# Recognition of a DUF3006 protein by a helical minibinder

The target is a DUF3006 domain-containing protein from Bacillaceae. Its site combines an acidic patch of strands and loops with a helix bearing exposed hydrophobic side chains. The binder has 77 residues in three helices.

Target sequence: MRKFIVDSIENELVTLLSKENEMEQVVVARSDFQENITDGDVIEATINEKCKVDSYKILDDETTTLKKKNEELLKKILNKNKH

Starting binder sequence: DLELISTFREAMAAFRRIARESRDPGEVDFLIRSLENYYADLMAEGAGASPEARALIRNTFDMTRRRLKERAAELRQ

Predicted structure:
Amino acid sequence: MRKFIVDSIENELVTLLSKENEMEQVVVARSDFQENITDGDVIEATINEKCKVDSYKILDDETTTLKKKNEELLKKILNKNKH
Amino acid sequence: DLELISTFREAMAAFRRIARESRDPGEVDFLIRSLENYYADLMAEGAGASPEARALIRNTFDMTRRRLKERAAELRQ
């Protein structure tokens, strides 16, 4: 299984970025996920050669860590603009 | 380039998540202005980045700005 970041969800398509190399992306169908997934979720998944998700799980601890990192980055960006 | 792109994508994801959670269209309008300023600063600083990296950044920025504008419109309905 490989680790991915959910980069974006548009219509019925989900863009996943490889955590190993974020220039590598895979587009899969939203219907391949049984749960509500959102931008910024970190998952571990097996994706076959037809770009179908065979199995996955959401990595809650890694998702929380990434969310906090992203919120801290955004706070810095917004503080520059407030002043 | 990889660090620049990673940091940028993380910032874009944060903008999209906060806008999705917001209930105030004025807050989302502020986020759009902040996003545009951040992008302008980044592109000025990253003038030496590869054409591929610059294109990826522009496309991701355009998608993020579009979603924030849509979110603001949703909140005003």

All structures and binding outcomes described here come from computation, and none has been measured. Each candidate is compared with its parent, the best design so far, and its changes are carried forward only if predicted affinity increases.

## Helix 1 and the acidic patch

Binder helix 1 spans both surfaces, meeting target Asp7, Glu22 and Asp39 on one side and target Leu73, Leu74 and Ile77 on the other.

With A13R, predicted affinity increases greatly. Binder Ala13 only grazes target Asn70, whereas arginine reaches target Asp7, lies against it and forms a salt bridge. Binder Arg16 gives up its own bridge to Asp7, while binder Arg9 gains hydrogen bonds to target Gln25 and the Glu22 backbone. A long, positive side chain appears well matched to this acidic surface. The candidate becomes the parent.

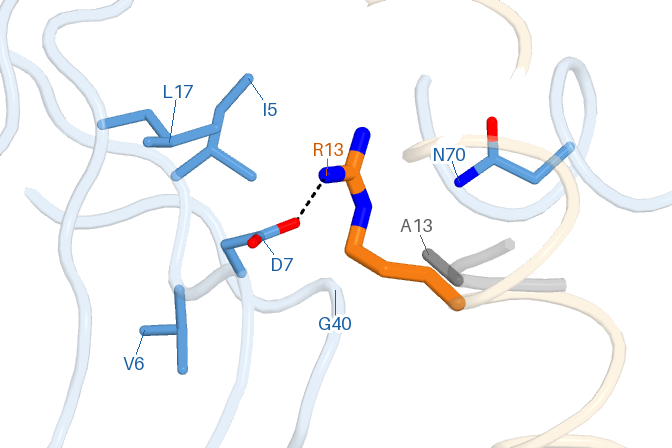
A13R is shown with the old side chain in gray, the new one in orange and target residues, including Ile5, Asp7 and Asn70, in blue. Dashes in these pictures mark polar contacts in a single prediction; a bond that most other predictions lack is treated as absent in the text.

T7F/S34M/N37L decreases predicted affinity sharply. Binder Phe7 rests on target Leu73, as threonine does. On helix 2, Met34 lies against target Leu78 and Asn81, replacing a backbone hydrogen bond to Asn81, and position 37 stays peripheral. Binder Ala14 also loses target Leu74. The added hydrophobic bulk may disturb the fit, but no single change can be blamed.

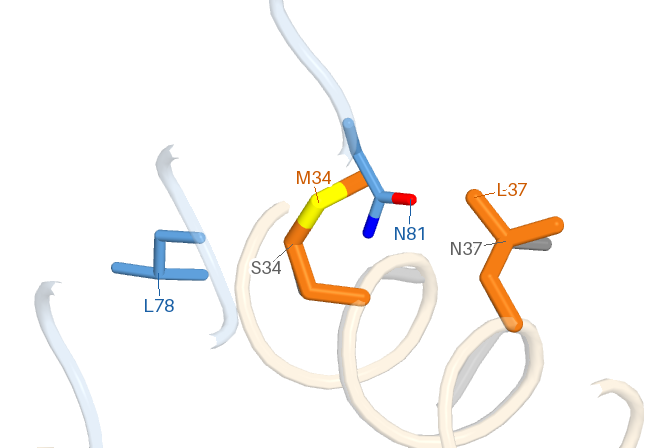
S34M and N37L are shown beside target Leu78 and Asn81.

For R13M, predicted affinity decreases. Methionine settles against target Ile5, and the salt bridge to target Asp7 disappears. Since methionine is also long and flexible, the result suggests that reach without charge is insufficient.

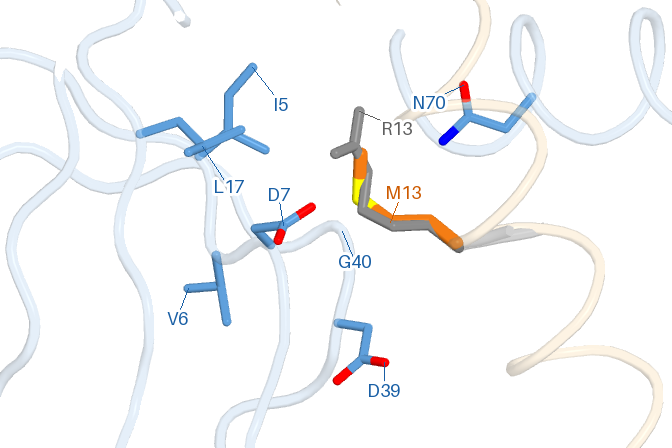
R13M is shown near target Ile5, Asp7 and Asp39.

E10G increases predicted affinity. Binder Glu10, on helix 1, forms a salt bridge with target Lys69 and touches Asn70, while glycine scarcely reaches Asn70. Elsewhere, binder Leu2, Arg13 and Phe15 gain contacts with target Asn21, Asp39 and Leu78, respectively. Removing bulk and negative charge near an acidic surface may let the helix seat better, outweighing the lost bridge. The new parent carries A13R and E10G.

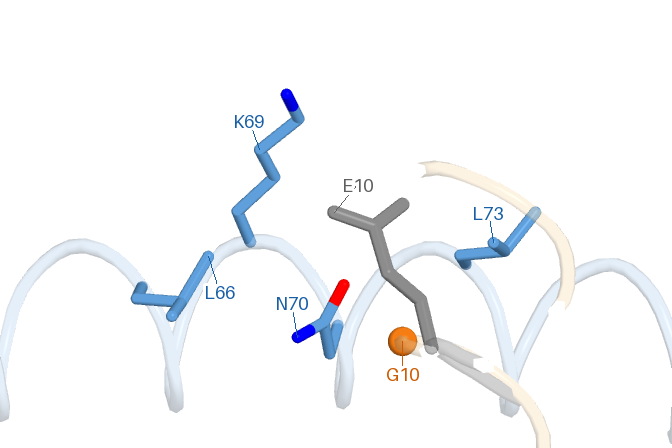
E10G is shown with target Leu66, Lys69, Asn70 and Leu73.

When the change is R13I, predicted affinity decreases. Isoleucine touches target Asp39 and Gly40 but cannot reproduce arginine's salt bridge to Asp7. As with methionine, nonpolar contact seems a poor substitute for charge pairing.

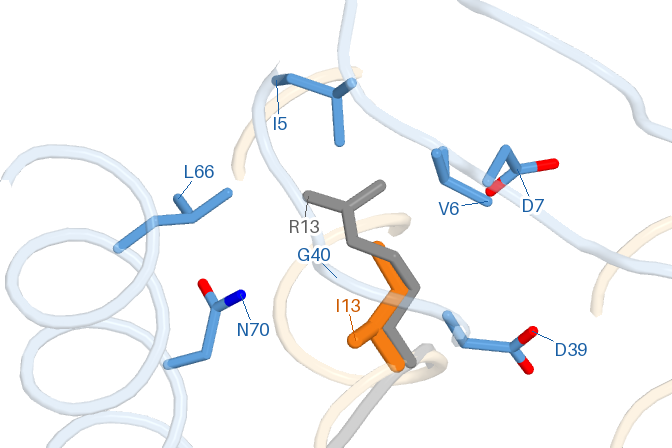
R13I is shown near target Asp7, Asp39 and Gly40.

## Along the target helix and at the margins

G10Y/L31Y/R66Y brings a large decrease in predicted affinity. Binder Tyr10 adds contact with target Leu66 and Asn70, and Tyr31 on helix 2 keeps leucine's contact with target Leu78. On helix 3, Tyr66 forfeits the salt bridge to target Glu10. Crowding at position 10 and the lost charge pair are both plausible causes, and this candidate does not separate them.

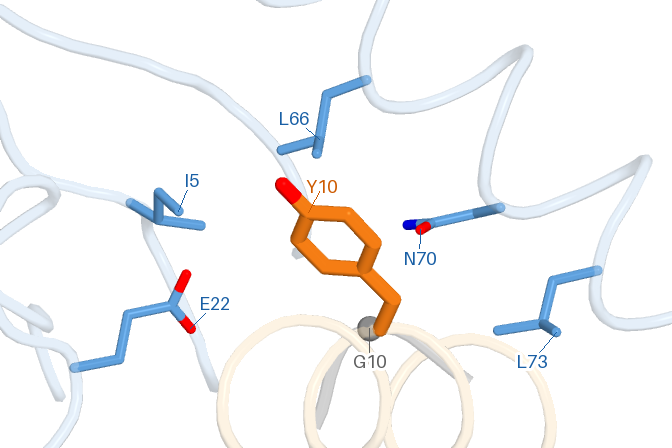
G10Y is shown with target Leu66, Asn70 and Leu73.

With R17P, predicted affinity decreases steeply. Binder Arg17 pairs with target Glu71, though it also lies near the like charge of target Lys67. Proline makes no lasting contact. Because it lacks the backbone NH needed for helical hydrogen bonding, it probably also distorts helix 1 beside binder Arg13 and Arg16.

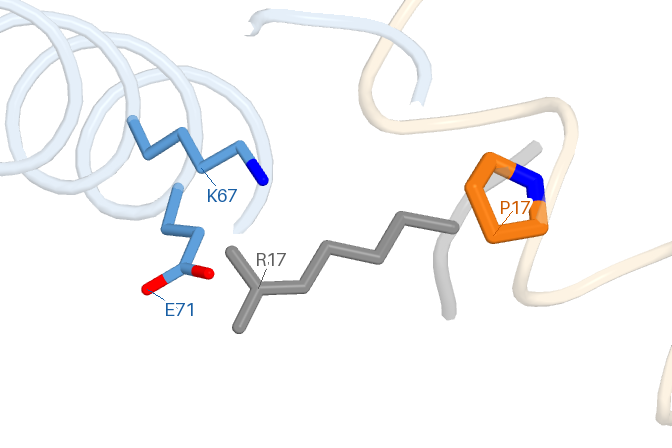
R17P is shown opposite target Lys67 and Glu71.

D29E leaves predicted affinity essentially unchanged. Neither acid at this helix 2 position makes sustained contact with the target, and the charge is conserved. Binder Phe30 loses contact with target Lys82 at no evident cost.

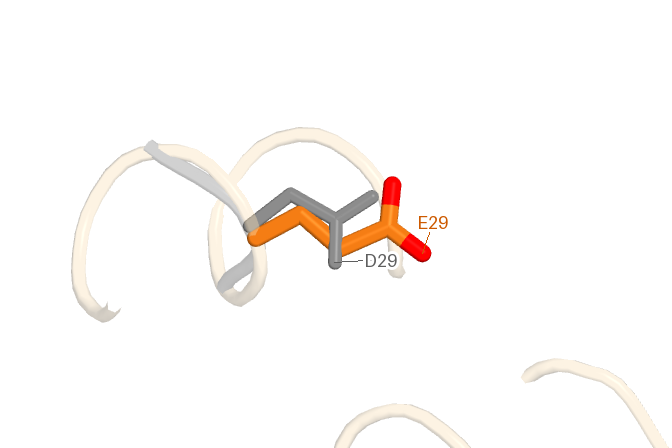
D29E is shown with no target residue close enough to be drawn.

After E52D, predicted affinity holds about level. Binder Glu52, on helix 3, rests against target Met23, which the shorter aspartate only brushes. That marginal contact appears to contribute little.

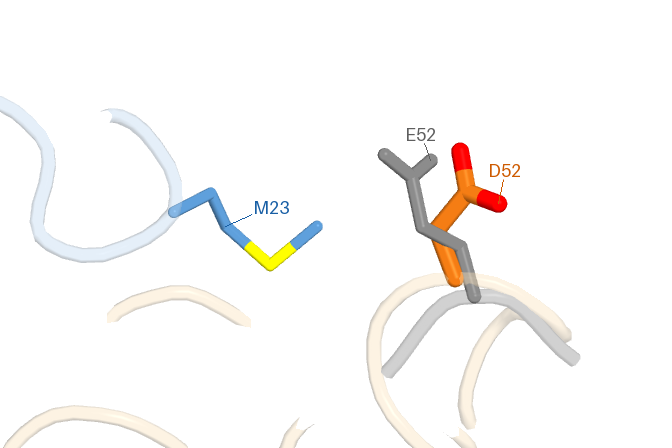
E52D is shown beside target Met23.

## The arginines facing target Asp7 and Asp39

The candidate T7N/R13N/R20Q shows a large decrease in predicted affinity. Binder position 7 remains at the fringe of the interface. Binder Asn13 touches target Asp39 but loses the bridge to Asp7, and binder Gln20 loses the bridge to Asp39. Neutral amides probably cannot replace these charge pairs, although the individual costs are unresolved.

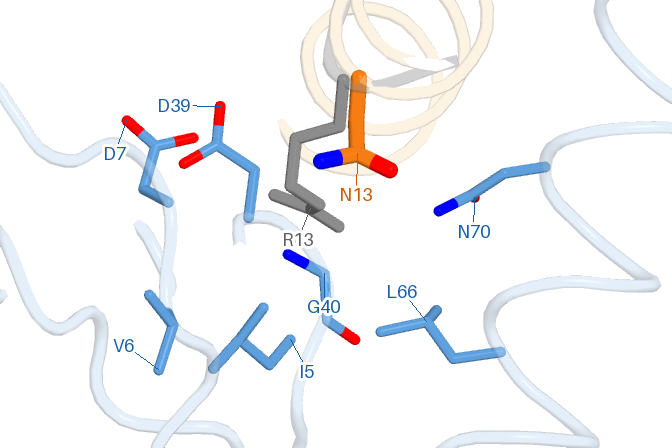
R13N is shown near target Ile5, Asp7 and Asp39.

For T7Y/R13K/R17P, predicted affinity decreases greatly. The binder cannot be placed reliably on the target, so the new contacts are unknown. Proline at position 17 is damaging alone and could account for the result, which therefore says little about whether lysine can replace binder Arg13.

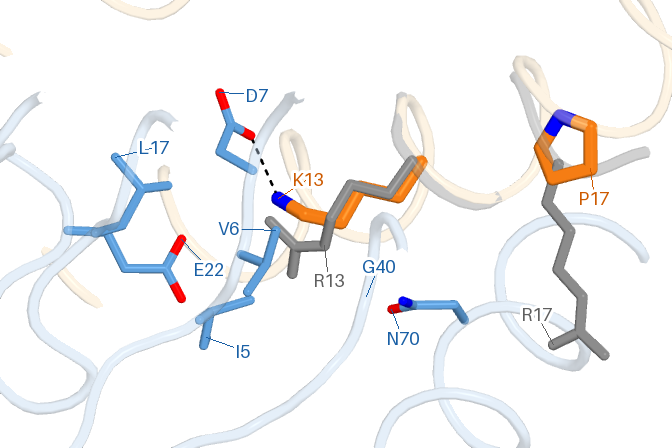
R13K and R17P are shown with target Asp7, Glu22 and Asn70.

R13W/Y38L/A53S decreases predicted affinity. Binder Trp13 spreads over target Ile5, Asp7, Leu17 and Gly40 and hydrogen-bonds to Asp7, but offers no positive charge. Leu38 on helix 2 retains contact with target Ile77, while Ser53 on helix 3 loses a faint contact with target Met23. The missing salt bridge fits the other results at position 13, though the accompanying changes may contribute.

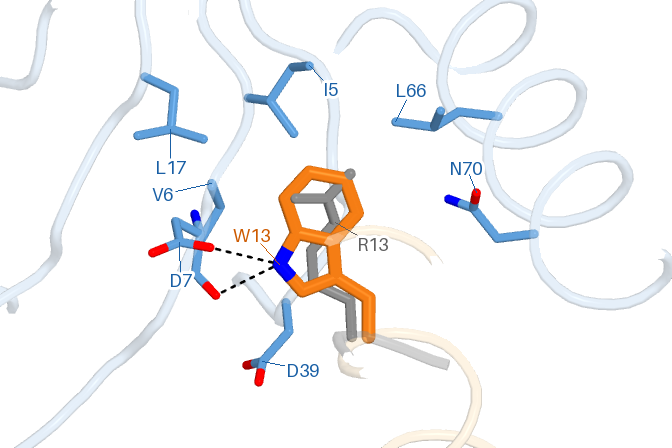
R13W is shown among target Ile5, Asp7, Leu17 and Asp39.

With R16E, predicted affinity decreases. Binder Arg16 donates a hydrogen bond to the backbone of target Asp7 and pairs with target Asp39. Glutamate loses both interactions and puts a negative charge beside Asp39, so repulsion probably adds to the cost. Binder Arg66 also loses its bridge to target Glu10.

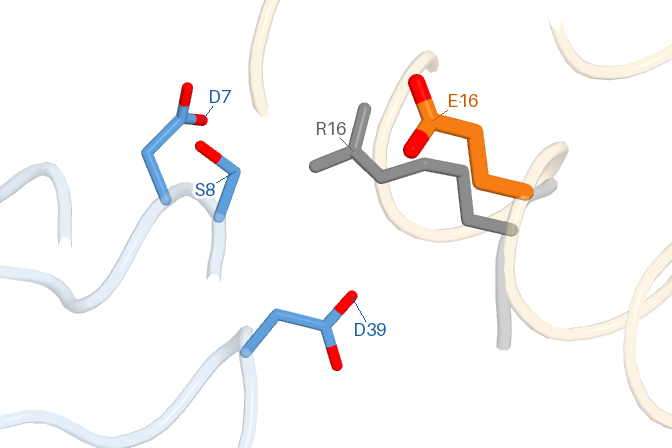
R16E is shown beside target Asp7, Ser8 and Asp39.

## The flanks on helices 2 and 3

R17K/S34R/M63S makes little difference to predicted affinity. Binder Lys17 loses the bridge to target Glu71, binder Arg34 adds target Leu78 to the existing Asn81 contact, and Ser63 on helix 3 no longer reaches target Glu10. Gains and losses may cancel. Still, the tolerated loss of the Glu71 bridge suggests that proline at position 17 acts mainly through the backbone.

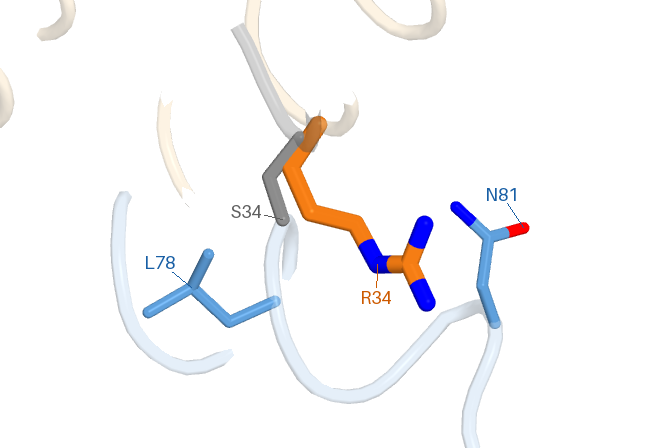
S34R is shown with target Leu78 and Asn81.

Following R67H, predicted affinity stays about the same. Arg67 on helix 3 bridges to target Glu10 and Asp39 and hydrogen-bonds to the Ile9 backbone, whereas histidine only skims Ile9 and Glu10. The contacts do not explain why this loss costs so little.

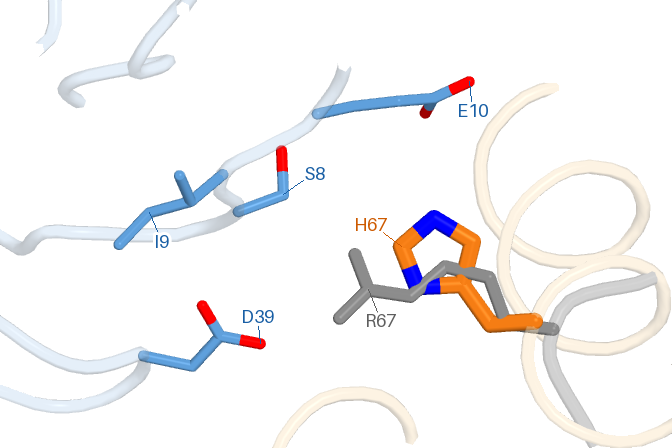
R67H is shown near target Ile9, Glu10 and Asp39.

## Helix 1 from the target loop to the target helix

L2M/A14I/R16A produces a large decrease in predicted affinity. Binder Met2 keeps the contacts with target Asn21 and Met23, and binder Ile14 keeps those with target Asn70 and Leu74. Binder Ala16 loses its hold on both target Asp7 and Asp39. That loss is a likely contributor, given R16E, but extra bulk at position 14 may also matter.

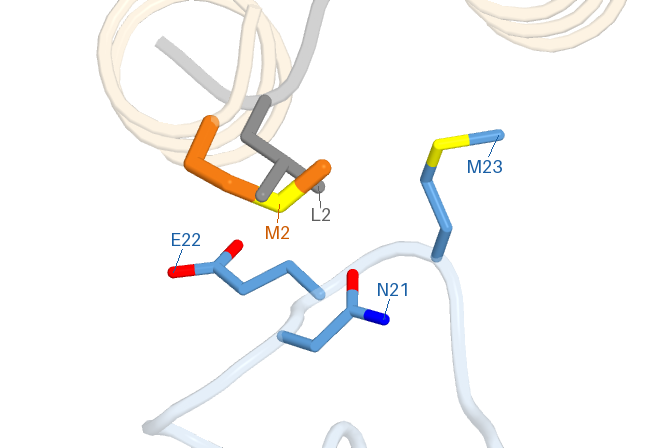
L2M is shown beside target Asn21, Glu22 and Met23.

With I5L/R9N/I18R, predicted affinity increases. Binder Leu5 lies against target Glu22 and Met23, as isoleucine does. Binder Asn9 gives up arginine's links to target Asp7 and Gln25, but stays against Leu17 and hydrogen-bonds to Glu22. Binder Arg18 preserves the contact with target Leu74 and adds a salt bridge to Glu71. Its nonpolar stem and charged tip seem suited to those two neighbors, although no change is tested alone. All three pass into the new parent.

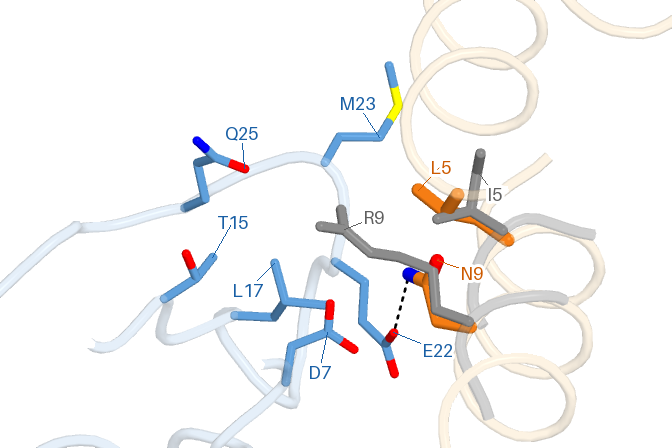
R9N and I5L are shown with target Asp7, Leu17, Glu22 and Met23.

For A14V/R18Y/F30H, predicted affinity decreases. Binder Val14 adds contact with target Glu71. Binder Tyr18 reaches target Leu78 but exchanges the Glu71 salt bridge for a hydrogen bond. On helix 2, His30 loses phenylalanine's contacts with target Leu78 and Asn81, and binder Ser34 and Asn37 also release Asn81. Weaker charge pairing, a looser helix 2 or crowding at position 14 could each be responsible.

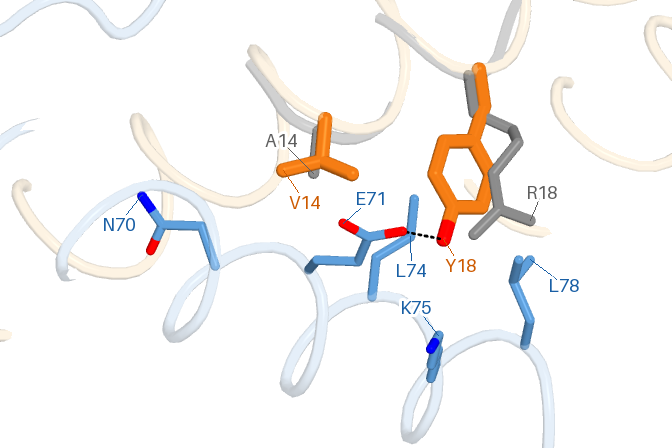
R18Y and A14V are shown with target Asn70, Glu71, Leu74 and Leu78.

## The interface as a whole

The highest-ranked design carries I5L/R9N/E10G/A13R/I18R, and its predicted affinity is far above that of the starting binder.

Final binder sequence: DLELLSTFNGAMRAFRRRARESRDPGEVDFLIRSLENYYADLMAEGAGASPEARALIRNTFDMTRRRLKERAAELRQ

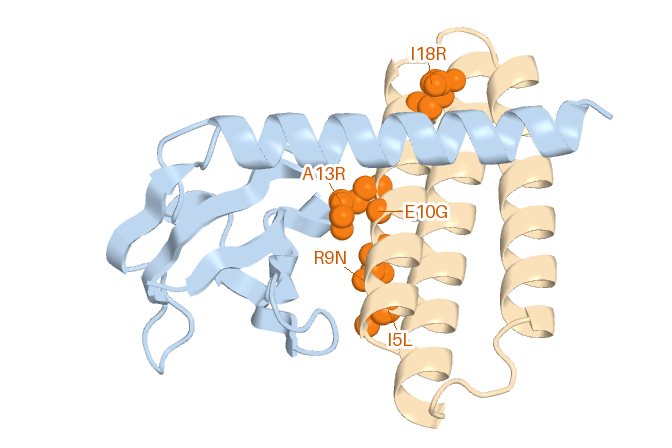
The whole final complex is shown with the target in pale blue, the binder in pale orange and the side chains that differ from the start as orange spheres.

The predictions favor an unbroken helix 1 that presents positive charge to the acidic patch. The clearest evidence is for binder Arg13, paired with target Asp7, and binder Arg16, paired with target Asp39. Binder Arg20 against target Asp39 and binder Arg18 against target Glu71 fit the same pattern, with support only from combined changes. At binder position 10, glycine is favored over glutamate.

Along the target helix, the favored design keeps small alanines at binder positions 11 and 14, while binder Phe15, Phe30, Leu31 and Tyr38 cover target Leu74, Ile77 and Leu78. At the target loop around Glu22 and Met23, binder Leu2 and Leu5 supply nonpolar contact, and binder Ser6 and Asn9 supply hydrogen bonds. These roles rest on modelled contacts rather than isolated changes. Binder positions 29, 52 and 67 tolerate the replacements tried.

The predictions disfavor neutral side chains at binder position 13, an acid at 16 and proline at 17. They also give no general reward for extra contact, since several candidates with bulkier side chains touch new parts of the target and still rank lower.